# Shaping a minibinder against an SRPBCC domain-containing protein

The target is an SRPBCC domain-containing protein: MHAVRTHIDIAAPAARVWQVLTDFDAYPQWNPFLVSAEGKAEEGAALKMTLVNNGSTMRFRPTVRAAVPGRELRWLGRLGVPGLLDGEHSFLIEETGPGNVRLTHAETFTGALVAVPFVRRKLDVHDAFAAMNTALKERAEQQ

The starting minibinder is: MTERERREAQIKGPTERRIFRNFVRLAAILAASGSPEDRRKGRLIEQAADLVAEGRVEEAARIVLAVL

Here is the predicted structure of the unmutated complex.
């Protein structure tokens, strides 16, 4: 198991942060990590996503596992077959005061390939998550 | 005992054996696809399974990540 967890404080209402996070068609305009995304933030929906990390591009089709407006978006991505390399990606939005939230952005990686050193290095996405968080903050705080 | 089962049994590490098994499963799924692109990917992943059996696990993983 390998886990990445990041946080950022955003001066915007939870509903605004949710709107930016789930407007997948707009990701190419602002998101330095998930450079394109298609689909709906609805439990069970299949998404189609492209990410860039450390010069590498990956395309994947995760399944939404939770979509609670203004609170939680979570999806599961699987490489090939279950148990090879699985990633559960999560966003948690928590109000910290009027017009202020804390966003927790995390992923847990599991599967047989996590033990391979080359793969483990590819899963070091902390800085990419932090960059996405900053870009999301900037967009959400604009009117 | 099939040739695949024989090769799997000769892999010494349980993690490497698990990786081998999953690559073989994925290759079989792709080989059965009606899509020529999926069948091509299946052949590459089968080659990656052979590399795992030879102890070349990182090379095999690079192939599969690039294909998928």

All structures and binding changes described here come from computation, and none has been checked by experiment.

## Helix 4 and the surface around target F118

Trial 1 makes the binder mutation E58L, and the result is predicted to bind much more weakly. In the starting design, E58 on helix 4 rests against target P117 and F118 and hydrogen bonds to the F118 backbone. Leucine's side chain cannot make that bond, which may be why no reliable binding arrangement emerges.

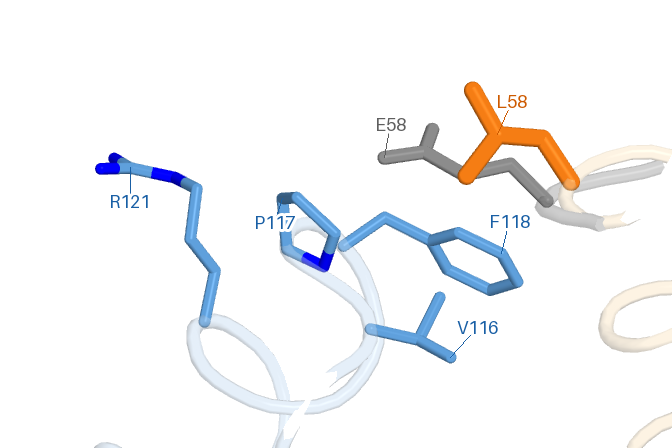
E58L beside target P117 and F118, with the old side chain in gray, the new one in orange and target residues in blue. In every panel, a dashed line is a polar contact in that particular model; some don't hold up in repeat predictions, and the text doesn't count them.

Trial 2 tries E58F, which is computed to be strongly unfavorable. Again the binder cannot be placed with confidence. An aromatic ring might seem a natural partner for target F118, but both substitutions suggest that hydrophobic surface cannot replace glutamate's polar tip.

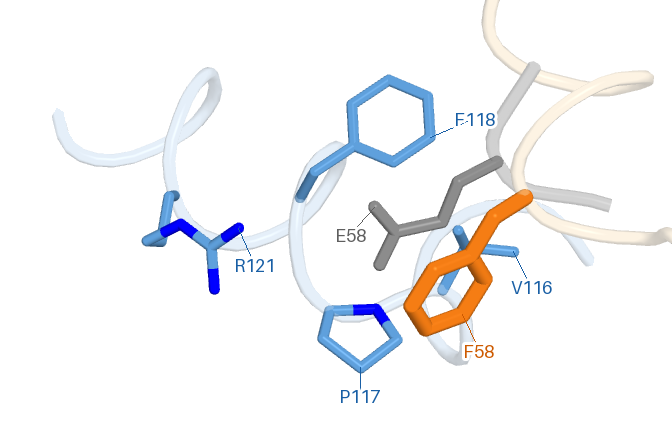
E58F near target V116, P117, F118 and R121.

With I19Y/R62W/L68Y in trial 3, the modelled interaction gets much weaker. Originally, I19 on helix 2 touches target A112 and L113, R62 on helix 4 meets target F118, and loop residue L68 reaches target L79. Replacing R62 removes a positive charge near target R121, yet no dependable complex results. The aromatic rings may crowd the interface, though their effects cannot be separated.

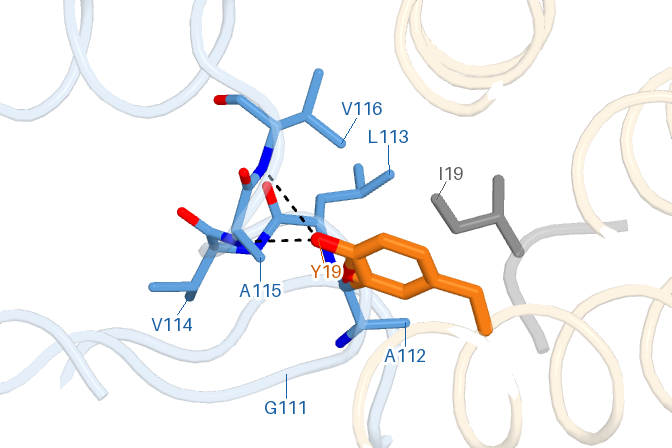
I19Y with the target stretch from G111 to V116.

## Helix 2 and the loop around target V81

Trial 4 puts N22W into the unchanged starting design, and predicted binding weakens. N22 on helix 2 lies against target V81 and L84. Tryptophan keeps both and adds target G83, so the contacts alone do not explain the loss. Its rigid ring may be awkward to fit beside this loop.

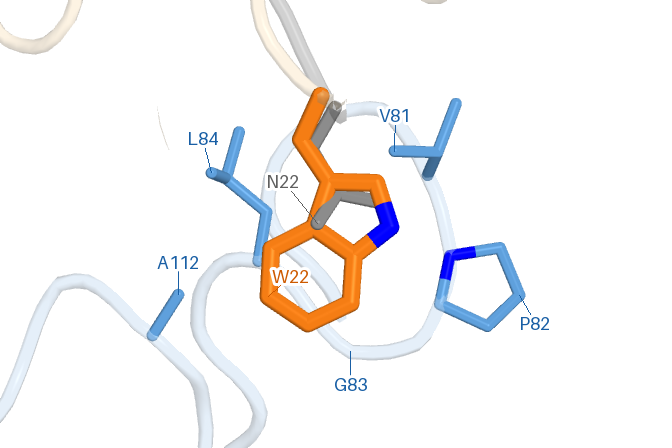
N22W alongside target V81, G83 and L84.

In trial 5, L26V is computed to be unfavorable. L26, one turn along helix 2, contacts target G80 and V81, whereas valine meets V81 and L84. Other contacts rearrange: binder A61 gains target V116 and F118, and binder N22 trades target L84 for A112, while binder R18 and I19 lose target A112 and L113, respectively. The shorter, branched side chain may seat the helix less well.

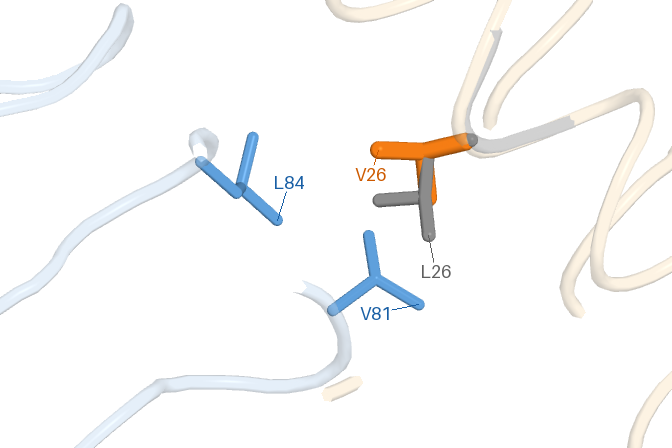
L26V near target V81 and L84, with the old binder laid onto the new pose.

Trial 6 tests L26Q, and this design is predicted to bind more tightly. Glutamine retains leucine's contacts with target G80 and V81 and adds a hydrogen bond to the V81 backbone. Loops often leave backbone groups available to a polar partner, so the bond is a plausible source of the gain, even though binder I19 loses touch with target L113. L26Q enters the working design.

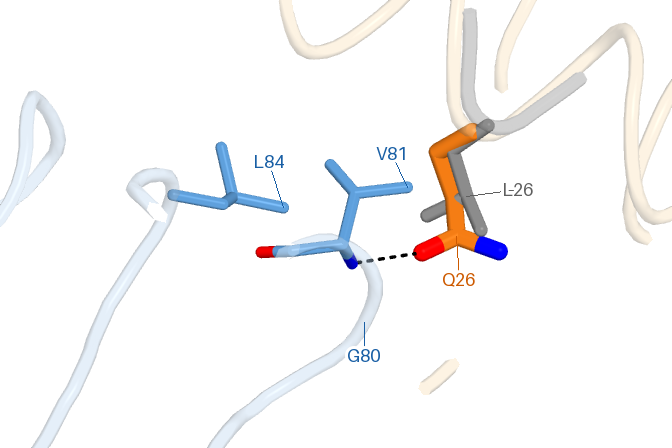
L26Q beside target G80, V81 and L84.

## Packing along both helices

Trial 7 introduces L65R, and the modelled interaction becomes far weaker. L65 on helix 4 sits against target F118, but with arginine there is no trustworthy placement of the binder. A charge is probably costly to bury in this hydrophobic patch, and the working design keeps leucine.

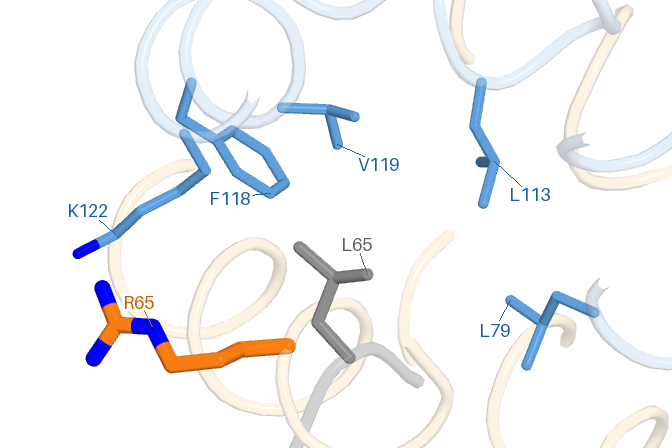
L65R among target L79, L113, F118, V119 and K122.

N22T, in trial 8, is computed to be favorable. In the working design, N22 only grazes target V81 through L84 and A112. Threonine settles against L84 and A112, while binder R25 loses its packing with target V81. Threonine's methyl group may suit these nonpolar neighbors without imposing tryptophan's rigid bulk. N22T is carried forward with L26Q.

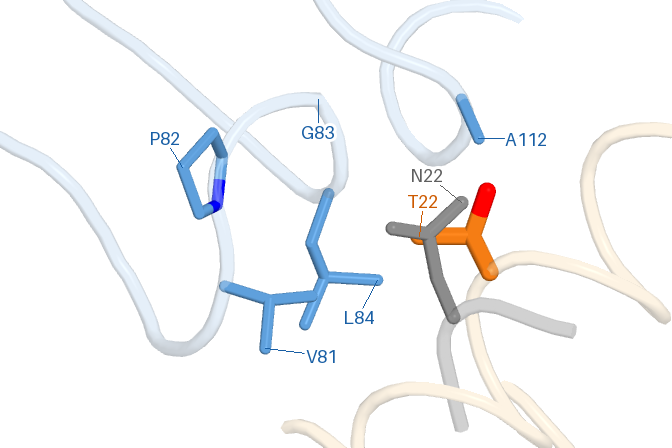
N22T with target V81 through L84 and A112.

Trial 9 combines T15A/I29H/A61V, and the modelled interaction gets stronger. On helix 2, position 15 still only brushes target A115, and H29 contacts target V81 as isoleucine did. On helix 4, A61 touches target V116 and F118, whereas valine touches L113 and F118. Valine may fill that hydrophobic space better, but no single mutation can be given the credit. All three join the working design.

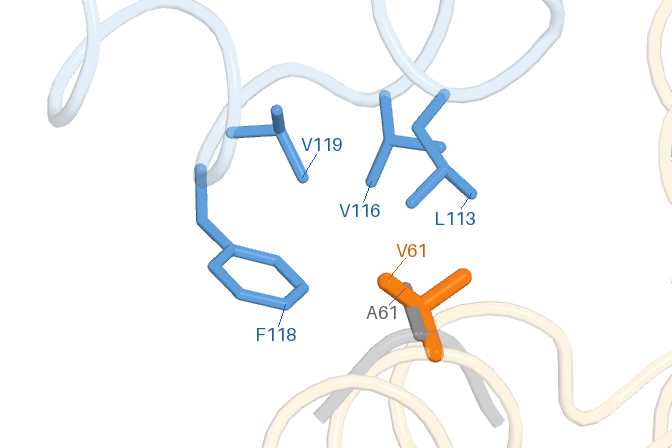
A61V among target L113, V116, F118 and V119.

Trial 10, F23Q/R25Y/E58I, gives a design predicted to bind much more weakly. Beforehand, binder F23 lies against target L84 and L113, R25 skims target V81 and P82, and E58 contacts target F118, though without its initial hydrogen bond. None of the replacements holds a steady contact. The binder shifts, losing the Q26 hydrogen bond, the H29 contact with target V81 and the V61 contact with target L113. Removing the F23 ring could matter, but its effect is not isolated.

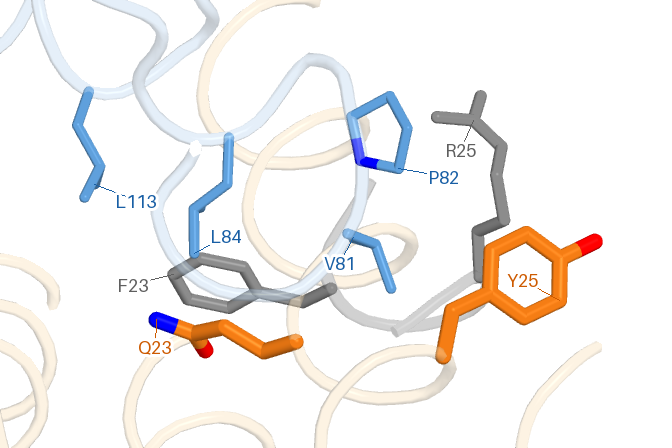
F23Q and R25Y near target V81, P82, L84 and L113.

In trial 11, R25E leaves predicted binding about the same. Arginine on helix 2 makes only glancing contact with target V81 and P82, and glutamate just brushes V81. Tolerance of a charge reversal suggests that this position contributes little to the interface. R25 stays.

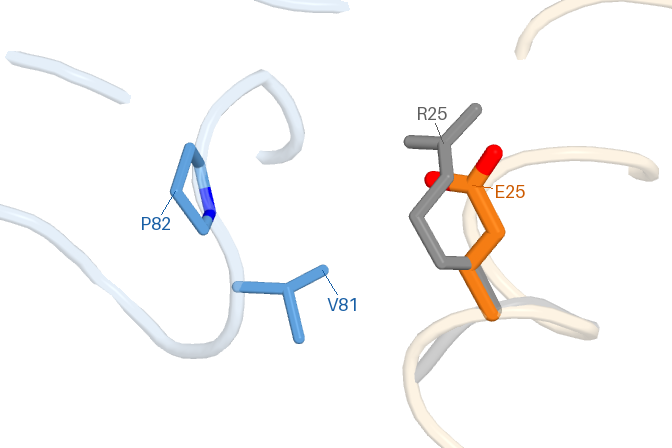
R25E beside target V81 and P82.

Trial 12 makes T22M, which is computed to be roughly neutral. T22 now rests on target L84 alone, while methionine reaches G83, L84 and A112. A flexible chain may fit where tryptophan is awkward, but the added contacts bring no clear benefit, so T22 remains.

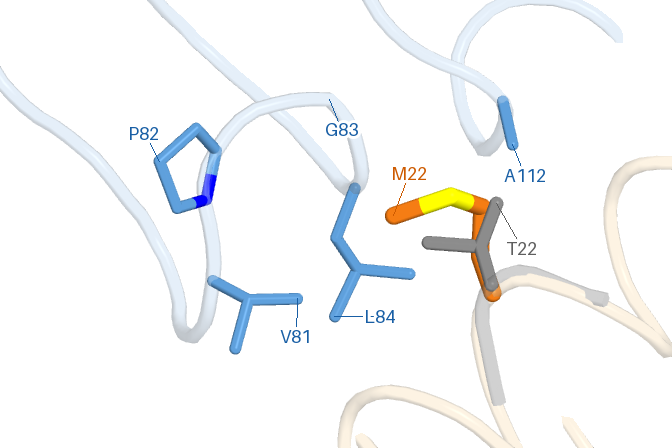
T22M next to target G83, L84 and A112.

## Binder positions 26 and 61

With A15P/Q26L/V61A in trial 13, the modelled interaction gets much weaker. Leucine keeps target G80 and V81 but gives up the backbone hydrogen bond. Alanine at 61 keeps target F118 and exchanges L113 for V116, while binder T22 gains target A112. Proline at 15 only grazes target A115, as alanine did, although it may constrain the backbone of helix 2. Any of the mutations could contribute.

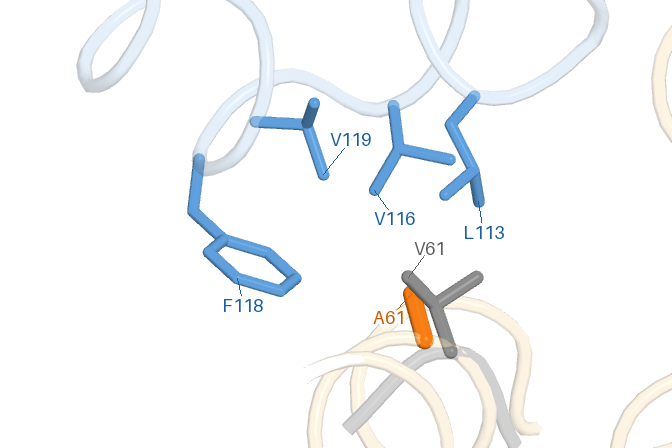
V61A with target L113, V116, F118 and V119.

Trial 14 tests V61I alone, and it is computed to be strongly unfavorable. Isoleucine retains valine's contacts with target L113 and F118 and adds V116, so lost contacts do not account for the result. Such a large penalty for one extra carbon suggests a space with strict limits on size or shape.

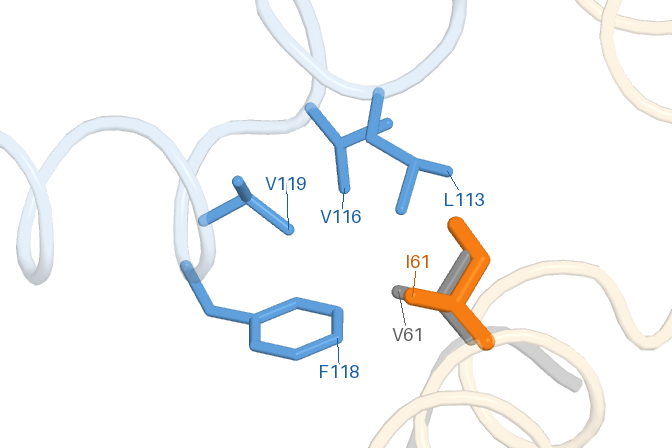
V61I beside target L113, V116 and F118.

The Q26F design of trial 15 is predicted to bind more weakly. Phenylalanine still meets target G80 and V81 and also reaches L84, but it cannot form glutamine's hydrogen bond to the V81 backbone. Together with the leucine and valine results, this suggests that the polar bond is worth more here than extra hydrophobic contact.

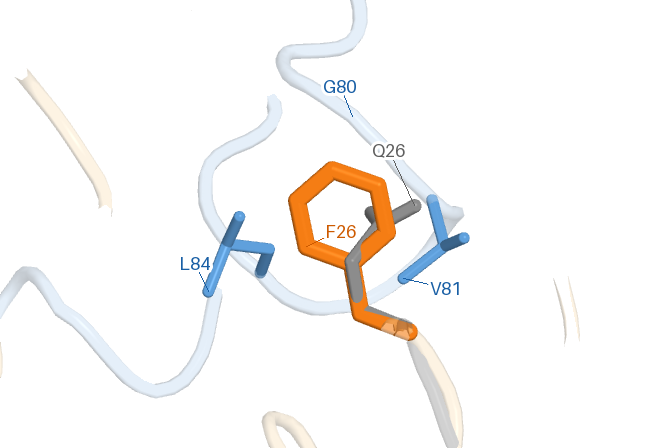
Q26F near target G80, V81 and L84.

Trial 16 applies Q26L/I45T/V61A, a set computed to be unfavorable. L26 touches only target V81, losing G80 and the hydrogen bond. A61 again swaps target L113 for V116, and binder T22 again picks up target A112. Position 45, on helix 3, has no stable target contact before or after. The shared Q26L/V61A pair plausibly hurts both here and in trial 13, where proline may account for the larger loss.

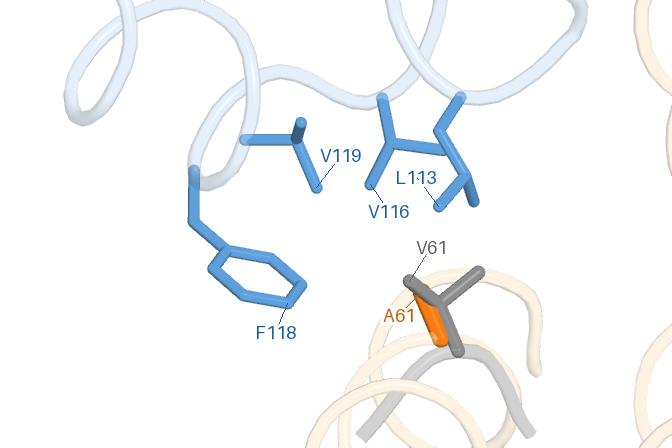
V61A alongside target L113, V116 and F118.

In trial 17, I19W/E58Y/V61F makes the modelled interaction far weaker. In the working design, I19 contacts target A112, E58 meets target F118, and V61 sits against target L113 and F118. With aromatics at these positions, no convincing complex emerges. Crowding at 61 and loss of glutamate at 58 would both fit earlier results, but neither is isolated here.

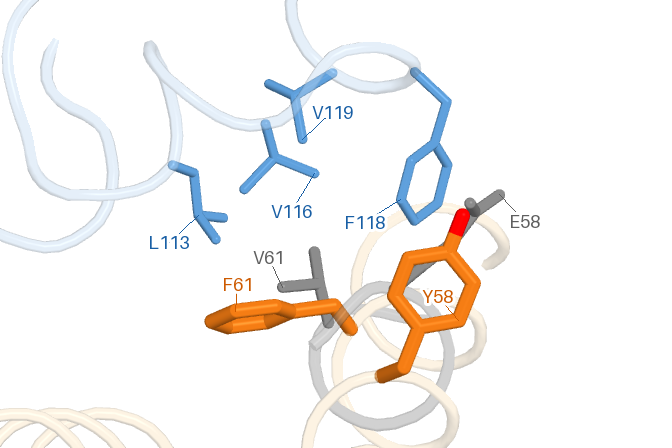
V61F and E58Y near target L113, V116, F118 and V119.

## The whole interface

The best design is the working design from trial 9, which carries T15A/N22T/L26Q/I29H/A61V. It is predicted to bind much more tightly than the starting design, and its interface is modelled with confidence.

Its sequence is: MTERERREAQIKGPAERRIFRTFVRQAAHLAASGSPEDRRKGRLIEQAADLVAEGRVEEAVRIVLAVL

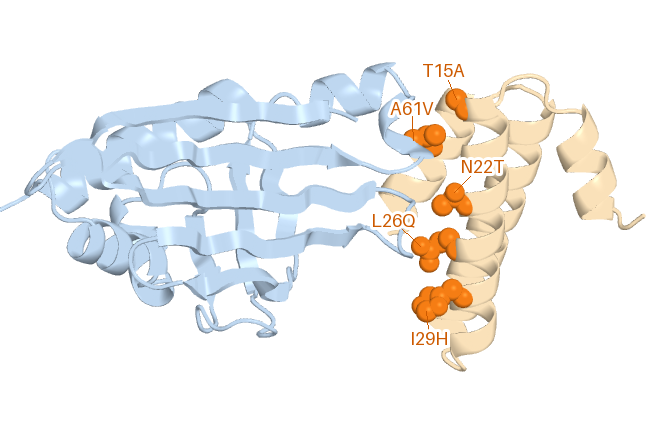
The final complex, with the target in pale blue, the binder in pale orange and side chains that differ from the start as orange spheres.

The predictions favor a binder that covers this largely hydrophobic site with closely fitting side chains and offers a polar partner to the target's loop backbone. On helix 2, that means glutamine at 26, bonded to the backbone of target V81, and threonine or flexible methionine at 22, against target L84. Binder F23 bridges target L84 and L113, R18 and I19 meet target A112, and H29 touches target V81, although none of these is tested alone. Position 25 accepts either charge.

On helix 4, the predictions favor glutamate at 58, valine at 61 and leucine at 65, which join R62 around target F118, while binder L68 reaches target L79. They disfavor hydrophobic replacements at 26 or 58, tryptophan at 22, arginine at 65, enlarging V61 and adding several aromatics at once. Touching more of the target is not enough: at 22, 26 and 61, larger side chains add contacts without improving predicted binding.